# Designing an antibody Fv against an OmpH family outer membrane protein

The target is an OmpH family outer membrane protein from Rikenellaceae.

Target sequence: MRKIVVAAAVLLAFTACRNGGQQAPAATGQEPEAAAAVEVRSERPNVAYIQIDSLMLDYLLAQDLSNAFQAKANKAERELNAKSQQLEKDMLEAQDKIQKGLVTRATAEEMQQKLMQQQQELLATRDRMMGELAEEEQVMNNRIYYAVMDYLKEYNADYKYSMIISTTASGPILHADPAMDITEEVLAVLNERYAAEKAAGKK

Starting Fv, with the heavy and light chains each numbered sequentially: VH: EVQLVESGGGLVQPGGSLRLSCAASGFDFGFLRMSWVRQAPGKGLEWVATIYLVSGFAYYLDSVKGRFTISRDSSKNTLYLQMNSLRAEDTAVYYCAPLGGGYFGYWGQGTLVTVSS VL: DIQMTQSPSSLSASVGDRVTITCKASQNIDDELAWYQQKPGKAPKTLIYLASNLHTGVPSRFSGSGSGTDFTLTISSLQPEDFATYFCLQYYRILYTFGQGTKVEIK

Here is the predicted structure of the unmutated complex.
Amino acid sequence: MRKIVVAAAVLLAFTACRNGGQQAPAATGQEPEAAAAVEVRSERPNVAYIQIDSLMLDYLLAQDLSNAFQAKANKAERELNAKSQQLEKDMLEAQDKIQKGLVTRATAEEMQQKLMQQQQELLATRDRMMGELAEEEQVMNNRIYYAVMDYLKEYNADYKYSMIISTTASGPILHADPAMDITEEVLAVLNERYAAEKAAGKK
Amino acid sequence: EVQLVESGGGLVQPGGSLRLSCAASGFDFGFLRMSWVRQAPGKGLEWVATIYLVSGFAYYLDSVKGRFTISRDSSKNTLYLQMNSLRAEDTAVYYCAPLGGGYFGYWGQGTLVTVSS
Amino acid sequence: DIQMTQSPSSLSASVGDRVTITCKASQNIDDELAWYQQKPGKAPKTLIYLASNLHTGVPSRFSGSGSGTDFTLTISSLQPEDFATYFCLQYYRILYTFGQGTKVEIK
């Protein structure tokens, strides 16, 4: 289980969803084109960046997948808690009957063995559910990641940008020209594509 | 019985930092998700952050995003909330609240954070 | 976000009264609603989960009902220890939201 969790936690989409809120002031430095008549050799790489944490908040596919994952986590926890509460109730009832002498020694031993087995089964169920949720989280992250990457491949097919950088409020970009931020432009089309796919019955 | 003990609250100036801790005991199972919920004096309850304990994935209230980090140390069965760039509106009692079936089934007694100059 | 609106914001009642508190969600949340009781200076205590299920140790005079958007917490015969503030919680979506609370005061 821990091996699966390590792989899932590295995905860019997930890291972006965890962080937000702290932003450096937008850089206002722009370089005038006054030197263009003198120097021809200088050509800046055209770089853009995406605030991936902001994109994930408003990307409807990511919202839908996150809500579906939440529902599965809620269900798994409900099942686990119900079994845990029933086991606690059964333990208290058995303890009361044994203490009051309402059962034979043989019956008391059978009750204790059954309760120990139920506890072991509960722990095994928890471990399985944790593993299944970690795998589904990884699948969700991969689906979001590839939907974004597939669009960026089309969006940047002519290599208008030499590089598109993923960033959050905590980095890796500390300071950049706001004109390089393509988050809202990319998000708008991602949401249009997702809406079209939902209307066509594709999922 | 589940027992949750929060600590690390105190008085801090705006822009300061605090780290809250929550020690959990009395449960062999561990929770799948854990949360922080806060309550400003005389106000209602407000969810702050949730962490998925297996993956470490976390969700935050918009107003704390980028300033607060939820984390855990599974070897100590301890949940943390690192709070940076604190503001007056962060003044509240902070509760550790594990999720059980999606809702907050258990609560600690809380730790008070006061942000004032 | 899903907004949760409680009614009333406060009420006065006598021991033995039947008390009803409502909670309305801004959109469907199925039955994923919890009710909490909080006394001054204390942590909240869980009363109801999945709209109608009593949490362990909660007296049977508490009951919950509703689904979709309209939910009700009922105390069938108010006891002295029931004077508190009550909150609903939706846990249908990731961004959890509470109702603003209902204060139940002794008359």

All structures and effects on binding described here are a model's predictions, presumably reasonable but not measured.

## Round 1

Q: What happens with lysine in place of heavy Val54 and alanine in place of heavy Ser55, both in CDR-H2?

A: Predicted binding is greatly improved, and this design becomes the reference. The starting Fv has no reliable placement on the target, whereas Lys54 now lies against the target's Met130 and Ala55 against its Ala134. Lysine's long hydrocarbon stem and alanine's methyl group plausibly suit this nonpolar patch, but neither substitution can be credited alone.

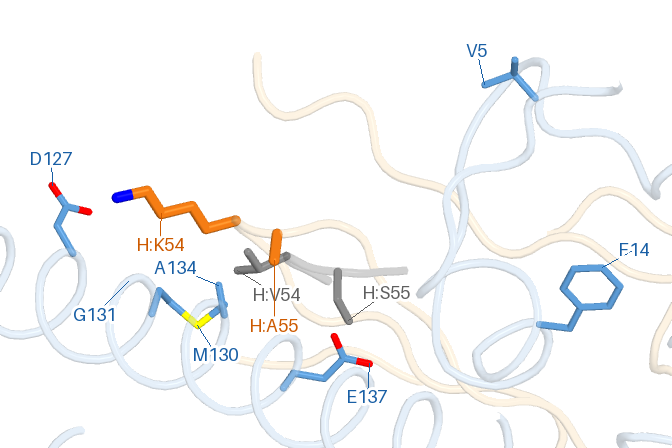
Heavy Lys54 and Ala55 near the target's Asp127, Met130 and Ala134, with old side chains gray, new ones orange and target residues blue. Dashes in these pictures mark polar contacts in a single prediction; the text follows the consensus of the predictions, so the two can differ.

## Round 2

Q: How does valine fare in place of heavy Tyr59, in CDR-H2?

A: It is predicted to be very harmful, so the reference stands. Tyr59 only grazes the target's Phe69, Glu137 and Met140, yet with valine the Fv has no dependable pose. Tyrosine's reach, ring and hydroxyl may matter more than those light contacts suggest.

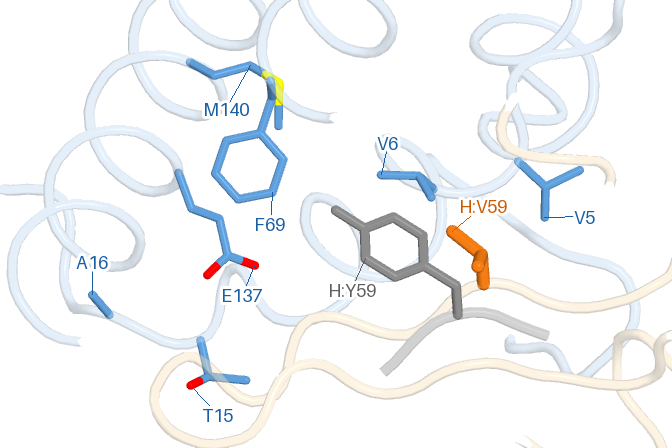
Valine in place of heavy Tyr59, with the target's Phe69, Glu137 and Met140.

## Round 3

Q: What follows from threonine in place of heavy Asp28, in CDR-H1?

A: Predicted binding is improved, and Thr28 joins the reference. Either residue merely brushes the target's Arg126. Elsewhere, light Ile94 gains packing against the target's Phe69, while heavy Tyr106 loses a hydrogen bond to its Gln85 and light Leu50 leaves its Arg78. These contacts do not clearly explain the gain.

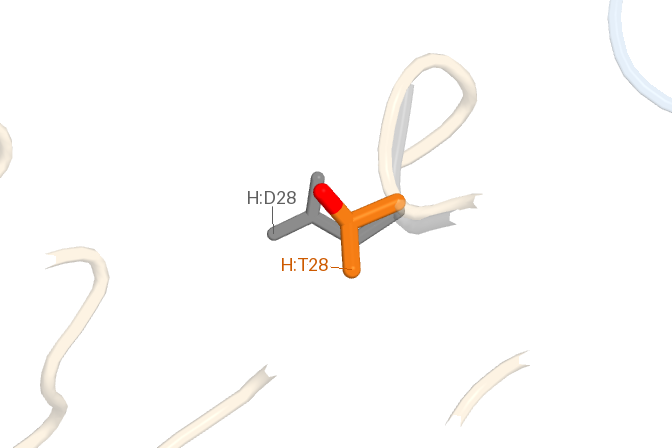
Threonine in place of heavy Asp28, with no target residue near enough to draw.

## Round 4

Q: What is the effect of valine in place of heavy Phe29, in CDR-H1?

A: Predicted binding is sharply reduced, and Phe29 stays. Its ring rests on the target's Gln119, Leu122 and Leu123; valine keeps the leucines but trades Gln119 for Arg126. Distant contacts also go, including heavy Tyr59's hydrogen bond to the target's Glu137. A large nonpolar side chain here probably steadies the wider interface.

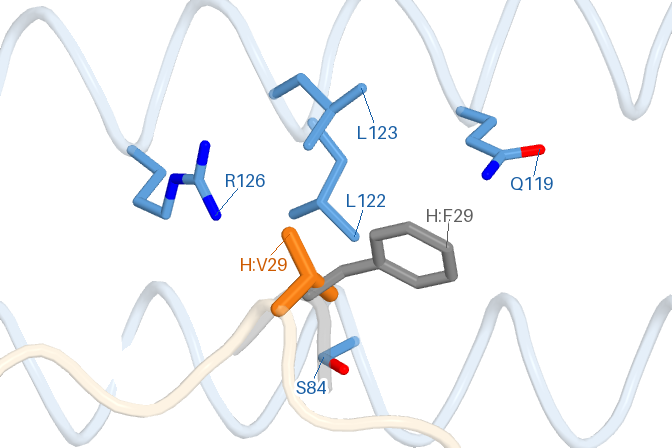
Valine in place of heavy Phe29, with the target's Gln119, Leu122, Leu123 and Arg126.

## Round 5

Q: What about tryptophan in place of light Tyr92, in CDR-L3?

A: This substitution is predicted to be harmful and is dropped. Both rings sit against the target's Asn67, so the larger one finds no new partner. Nearby, light Ile94 loses contact with the target's Phe69, suggesting that the bulk disturbs the loop.

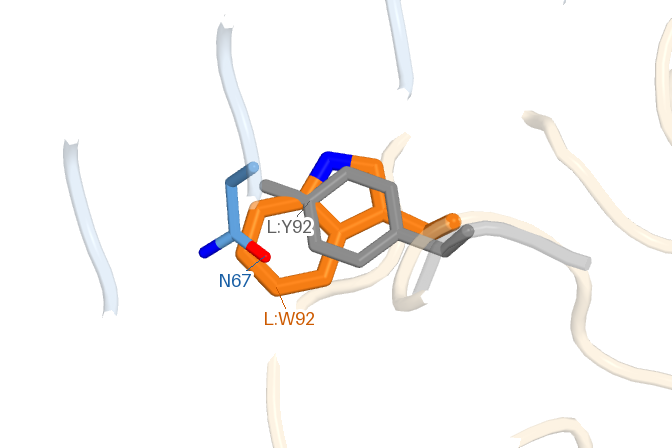
Tryptophan in place of light Tyr92, beside the target's Asn67.

## Round 6

Q: How does the design respond to threonine in place of heavy Arg33, in CDR-H1?

A: Predicted binding is greatly reduced, and the reference keeps arginine. Arg33 hydrogen-bonds to the target's Gln70 and Asn74, lies against Ala73, and holds Glu77 through a salt bridge and a backbone hydrogen bond. With threonine, no trustworthy pose emerges. A short, neutral side chain presumably cannot span these helical turns or answer the glutamate's charge.

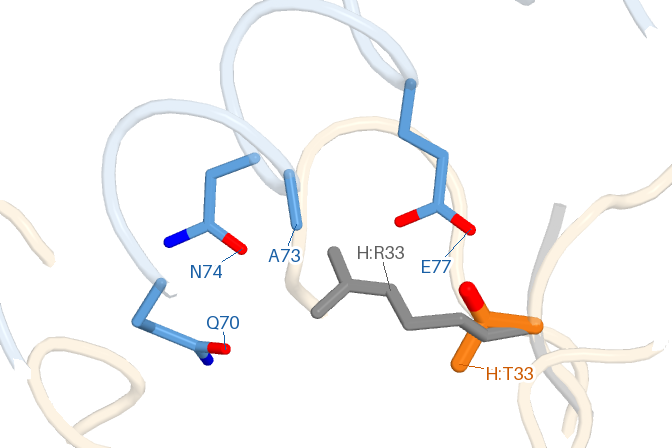
Threonine in place of heavy Arg33, overlaid on the earlier pose with the target's Gln70, Ala73, Asn74 and Glu77.

## Round 7

Q: What does tyrosine do in place of heavy Gly101, in CDR-H3?

A: It is predicted to be strongly harmful and is not kept. Gly101 skims the target's Asn74, Glu77, Arg78 and Asn81. Tyrosine packs against Asn81, but the Fv shifts. Despite new contacts elsewhere, heavy Phe27 leaves the target's Ser84 and Leu87. Glycine's lack of a side chain probably lets the loop lie close to this helix.

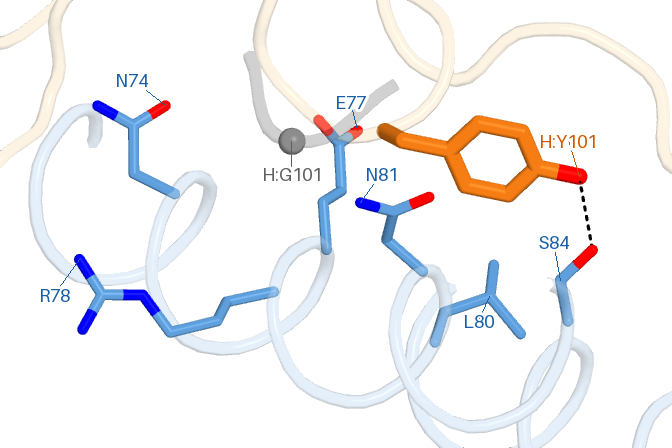
Tyrosine in place of heavy Gly101, with the target's Asn74, Glu77, Arg78 and Asn81.

## Round 8

Q: What comes of proline in place of light Tyr91, in CDR-L3?

A: A large reduction in binding is predicted, so Tyr91 remains. It makes backbone hydrogen bonds with the target's Gln70 and Asn74, while the proline variant has no convincing pose. Proline removes the aromatic ring, lacks an amide hydrogen and restricts the backbone, any of which could upset this loop.

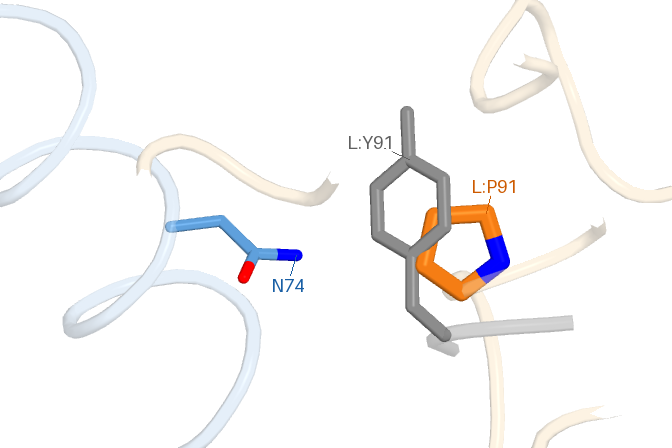
Proline in place of light Tyr91, near the target's Asn74.

## Round 9

Q: How does tryptophan perform in place of heavy Leu53, in CDR-H2?

A: Predicted binding is much reduced, and leucine is retained. Tryptophan turns a glancing contact with the target's Met130 into real packing, and light Leu50 regains the target's Arg78. However, heavy Phe27 loses the target's Leu87, Glu88 and Met91. The bulky ring seems to buy local contact at the expense of fit elsewhere.

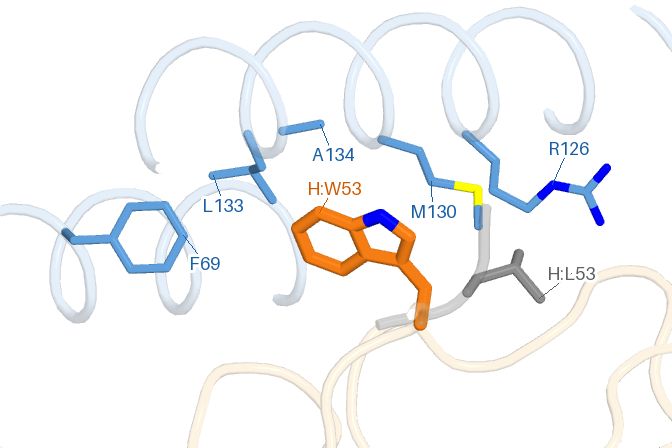
Tryptophan in place of heavy Leu53, with the target's Arg126, Met130 and Leu133.

## Round 10

Q: What results from leucine in place of light Glu32, in CDR-L1?

A: The substitution is predicted to be harmful, leaving the reference as it is. Glu32 hydrogen-bonds to the target's Asn74, which leucine's side chain cannot do, and leucine finds no lasting contact. The pose moves, forming some new contacts but breaking heavy Arg33's hydrogen bond to the target's Gln70. A polar partner for Asn74 appears to help align the Fv.

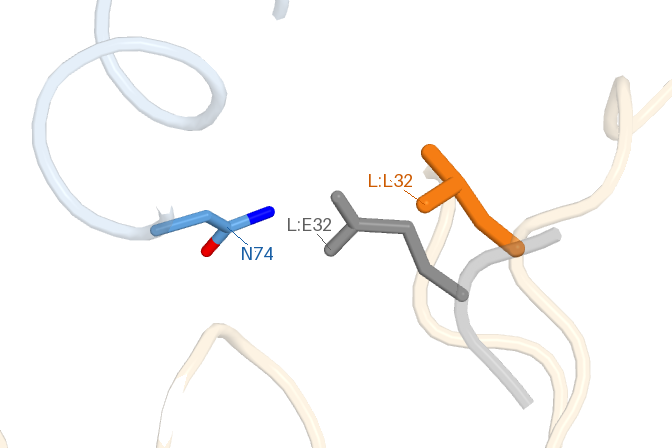
Leucine in place of light Glu32, near the target's Asn74.

## Round 11

Q: What happens with threonine in place of heavy Tyr52, in CDR-H2?

A: Predicted binding is reduced, and Tyr52 stays. Its ring lies against the target's Phe69 and Met130, whereas threonine only brushes Glu137. The Fv shifts, and heavy Phe57 loses the target's Phe69 and Ala134. This nonpolar patch probably needs a broad ring to cover it.

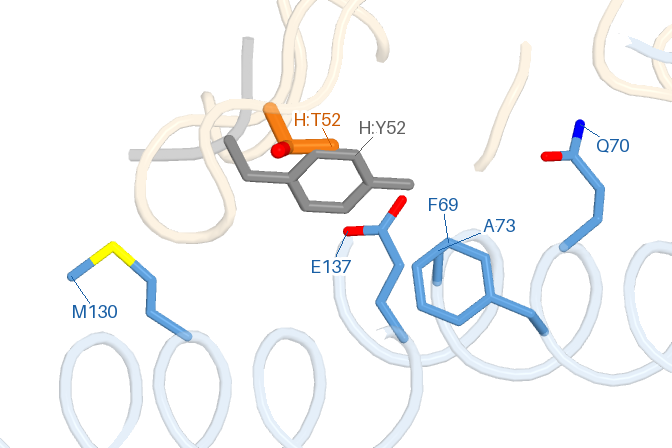
Threonine in place of heavy Tyr52, with the target's Phe69, Met130 and Glu137.

## Round 12

Q: How does asparagine fare in place of light Tyr91, in CDR-L3?

A: It is predicted to be harmful, though less so than proline, and is discarded. The backbone hydrogen bonds with the target's Gln70 and Asn74 survive, and light Leu50 gains its Arg78. Yet light Glu32 loses its bond to the target's Asn74, and light Ile94 leaves its Phe69. The tyrosine ring may therefore position neighbouring binder residues.

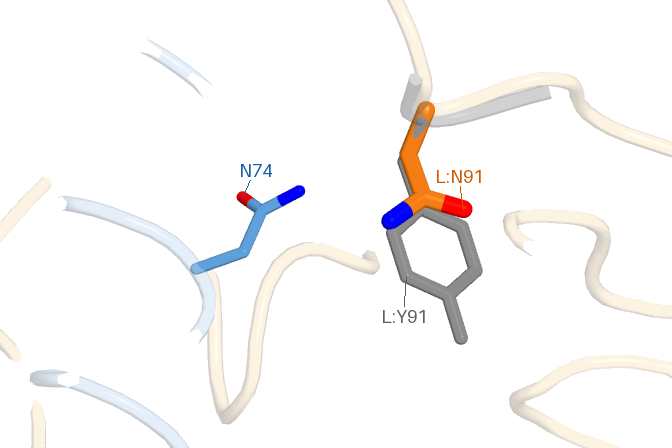
Asparagine in place of light Tyr91, near the target's Asn74.

## Round 13

Q: What is the effect of tyrosine in place of heavy Leu32, in CDR-H1?

A: Predicted binding is severely reduced, so leucine is kept. Leu32 nestles among the target's Ala76, Glu77, Leu80, Arg126 and Met130; tyrosine packs against Glu77 alone. The pose changes, bringing heavy Thr28 onto the target's Arg126 but pulling heavy Phe27 off its Ser84 and Leu87. The rigid ring probably fits this hollow poorly.

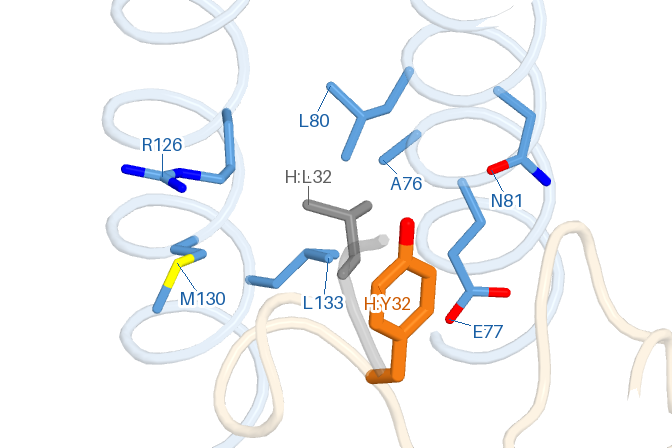
Tyrosine in place of heavy Leu32, with the target's Ala76, Glu77, Leu80, Arg126 and Met130.

## Round 14

Q: And valine in place of heavy Leu32?

A: Valine is predicted to be very harmful too, and the reference holds. Of leucine's partners, it keeps only the target's Glu77. Heavy Arg33 also loses the target's Ala73, and heavy Tyr52 its Met130. Since both a larger and a smaller residue fare badly, the hollow seems to select for leucine's length and shape.

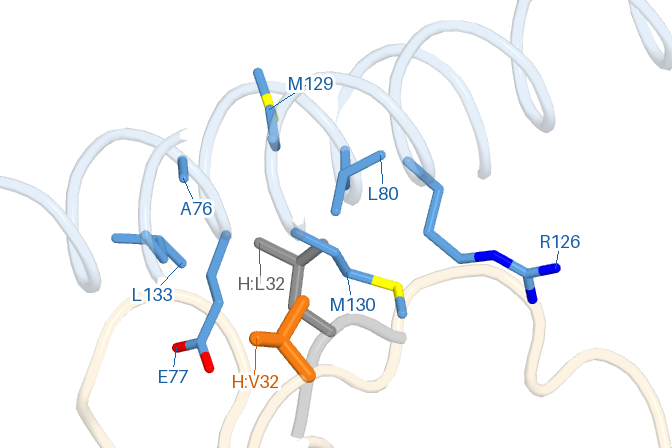
Valine in place of heavy Leu32, with the target's Ala76, Glu77, Leu80 and Met130.

## Round 15

Q: What follows from glutamine in place of heavy Leu99, in CDR-H3?

A: Predicted binding is greatly reduced, and Leu99 remains. Both residues make only faint contact with the target's Glu77, which does not explain the result. The Fv moves, gaining some packing but losing heavy Phe27's contacts with the target's Ser84 and Leu87. Leucine may support the loop's shape in a way that polar glutamine cannot.

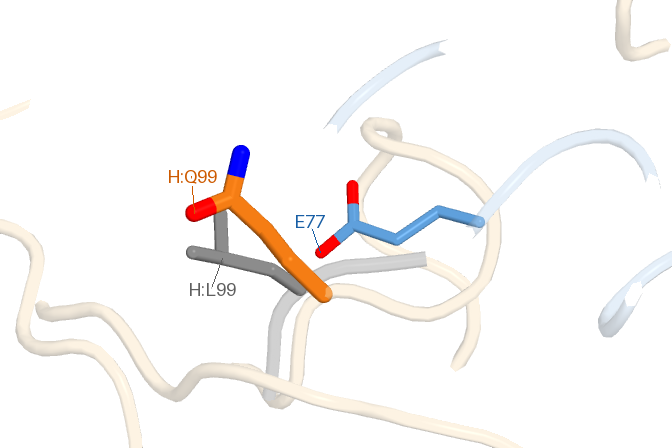
Glutamine in place of heavy Leu99, near the target's Glu77.

## Round 16

Q: What does tryptophan do in place of heavy Phe31, in CDR-H1?

A: It is predicted to be helpful, and Trp31 enters the reference. Like phenylalanine, it only grazes the target's Leu80 and Arg126. Elsewhere, heavy Tyr52 gains the target's Ala73, heavy Tyr59 settles against its Phe69, and light Arg93 forms a backbone hydrogen bond with its Gln70, although light Ile94 leaves Phe69. The benefit appears indirect, perhaps from a small adjustment of the loops.

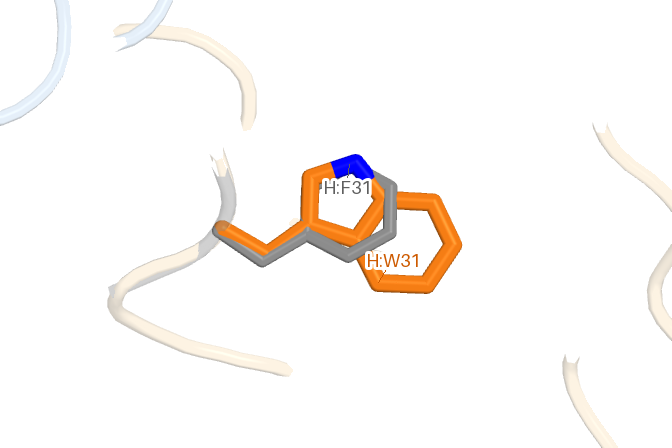
Tryptophan in place of heavy Phe31, with no target residue near enough to draw.

## Round 17

Q: What comes of lysine in place of heavy Tyr52, in CDR-H2?

A: Predicted binding is sharply reduced, and the substitution is set aside. Tyr52 now covers the target's Phe69, Ala73, Met130 and Leu133, all of which lysine exchanges for a salt bridge with Glu137. The pose shifts, and heavy Phe27 and Gly30 lose the target's Ser84. As with threonine, a polar alternative seems unable to replace the ring's packing.

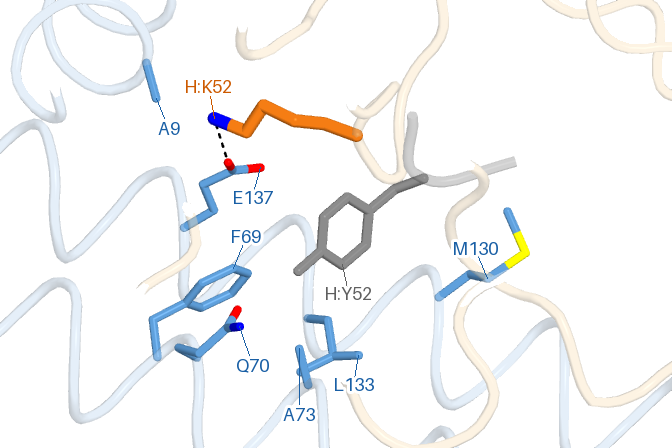
Lysine in place of heavy Tyr52, with the target's Phe69, Ala73, Met130, Leu133 and Glu137.

## The final design

The best design overall comes from round 16 and carries heavy Thr28, Trp31, Lys54 and Ala55. Its predicted binding is greatly improved over the start, and its interface is modelled with confidence.

Final sequence: VH: EVQLVESGGGLVQPGGSLRLSCAASGFTFGWLRMSWVRQAPGKGLEWVATIYLKAGFAYYLDSVKGRFTISRDSSKNTLYLQMNSLRAEDTAVYYCAPLGGGYFGYWGQGTLVTVSS VL: DIQMTQSPSSLSASVGDRVTITCKASQNIDDELAWYQQKPGKAPKTLIYLASNLHTGVPSRFSGSGSGTDFTLTISSLQPEDFATYFCLQYYRILYTFGQGTKVEIK

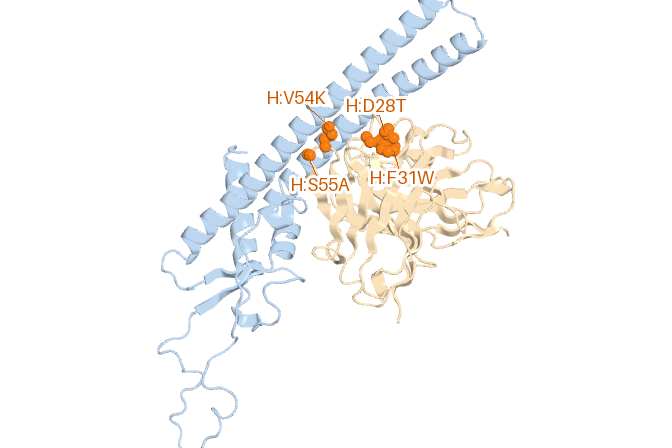
The whole final complex, with the target pale blue, the binder pale orange and side chains that differ from the start as orange spheres.

## What this target wants from a binder

The predictions favor well-fitted nonpolar side chains along the target's helices. Heavy Phe27 covers the target's Ser84, Leu87, Glu88 and Met91, and heavy Phe29 reaches its Gln119 and Leu123. Heavy position 32 suits leucine, between the target's Leu80 and Met130. Around the target's Phe69, the favored residues are aromatic: heavy Tyr52, Phe57 and Tyr59. Heavy Lys54 and Ala55, tested only together, both lie against the target's Met130, and Lys54 also forms a salt bridge with its Asp127.

The target's Gln70, Asn74 and Glu77 call for polar partners. The predictions favor a long, positive side chain at heavy 33, a hydrogen-bonding one at light 32, tyrosine at light 91, and glycine at heavy 101, which makes a backbone hydrogen bond with Glu77. At the edge of the interface, heavy Thr28 and Trp31 are favored despite little direct contact.

The predictions argue against shrinking heavy Phe29, Leu32, Arg33, Tyr52 or Tyr59, and against adding bulk at heavy 32, 53 and 101 or light 92. They also disfavor proline or asparagine at light 91 and glutamine at heavy 99. Even a new salt bridge or closer local packing can accompany weaker predicted binding when the rest of the interface slips.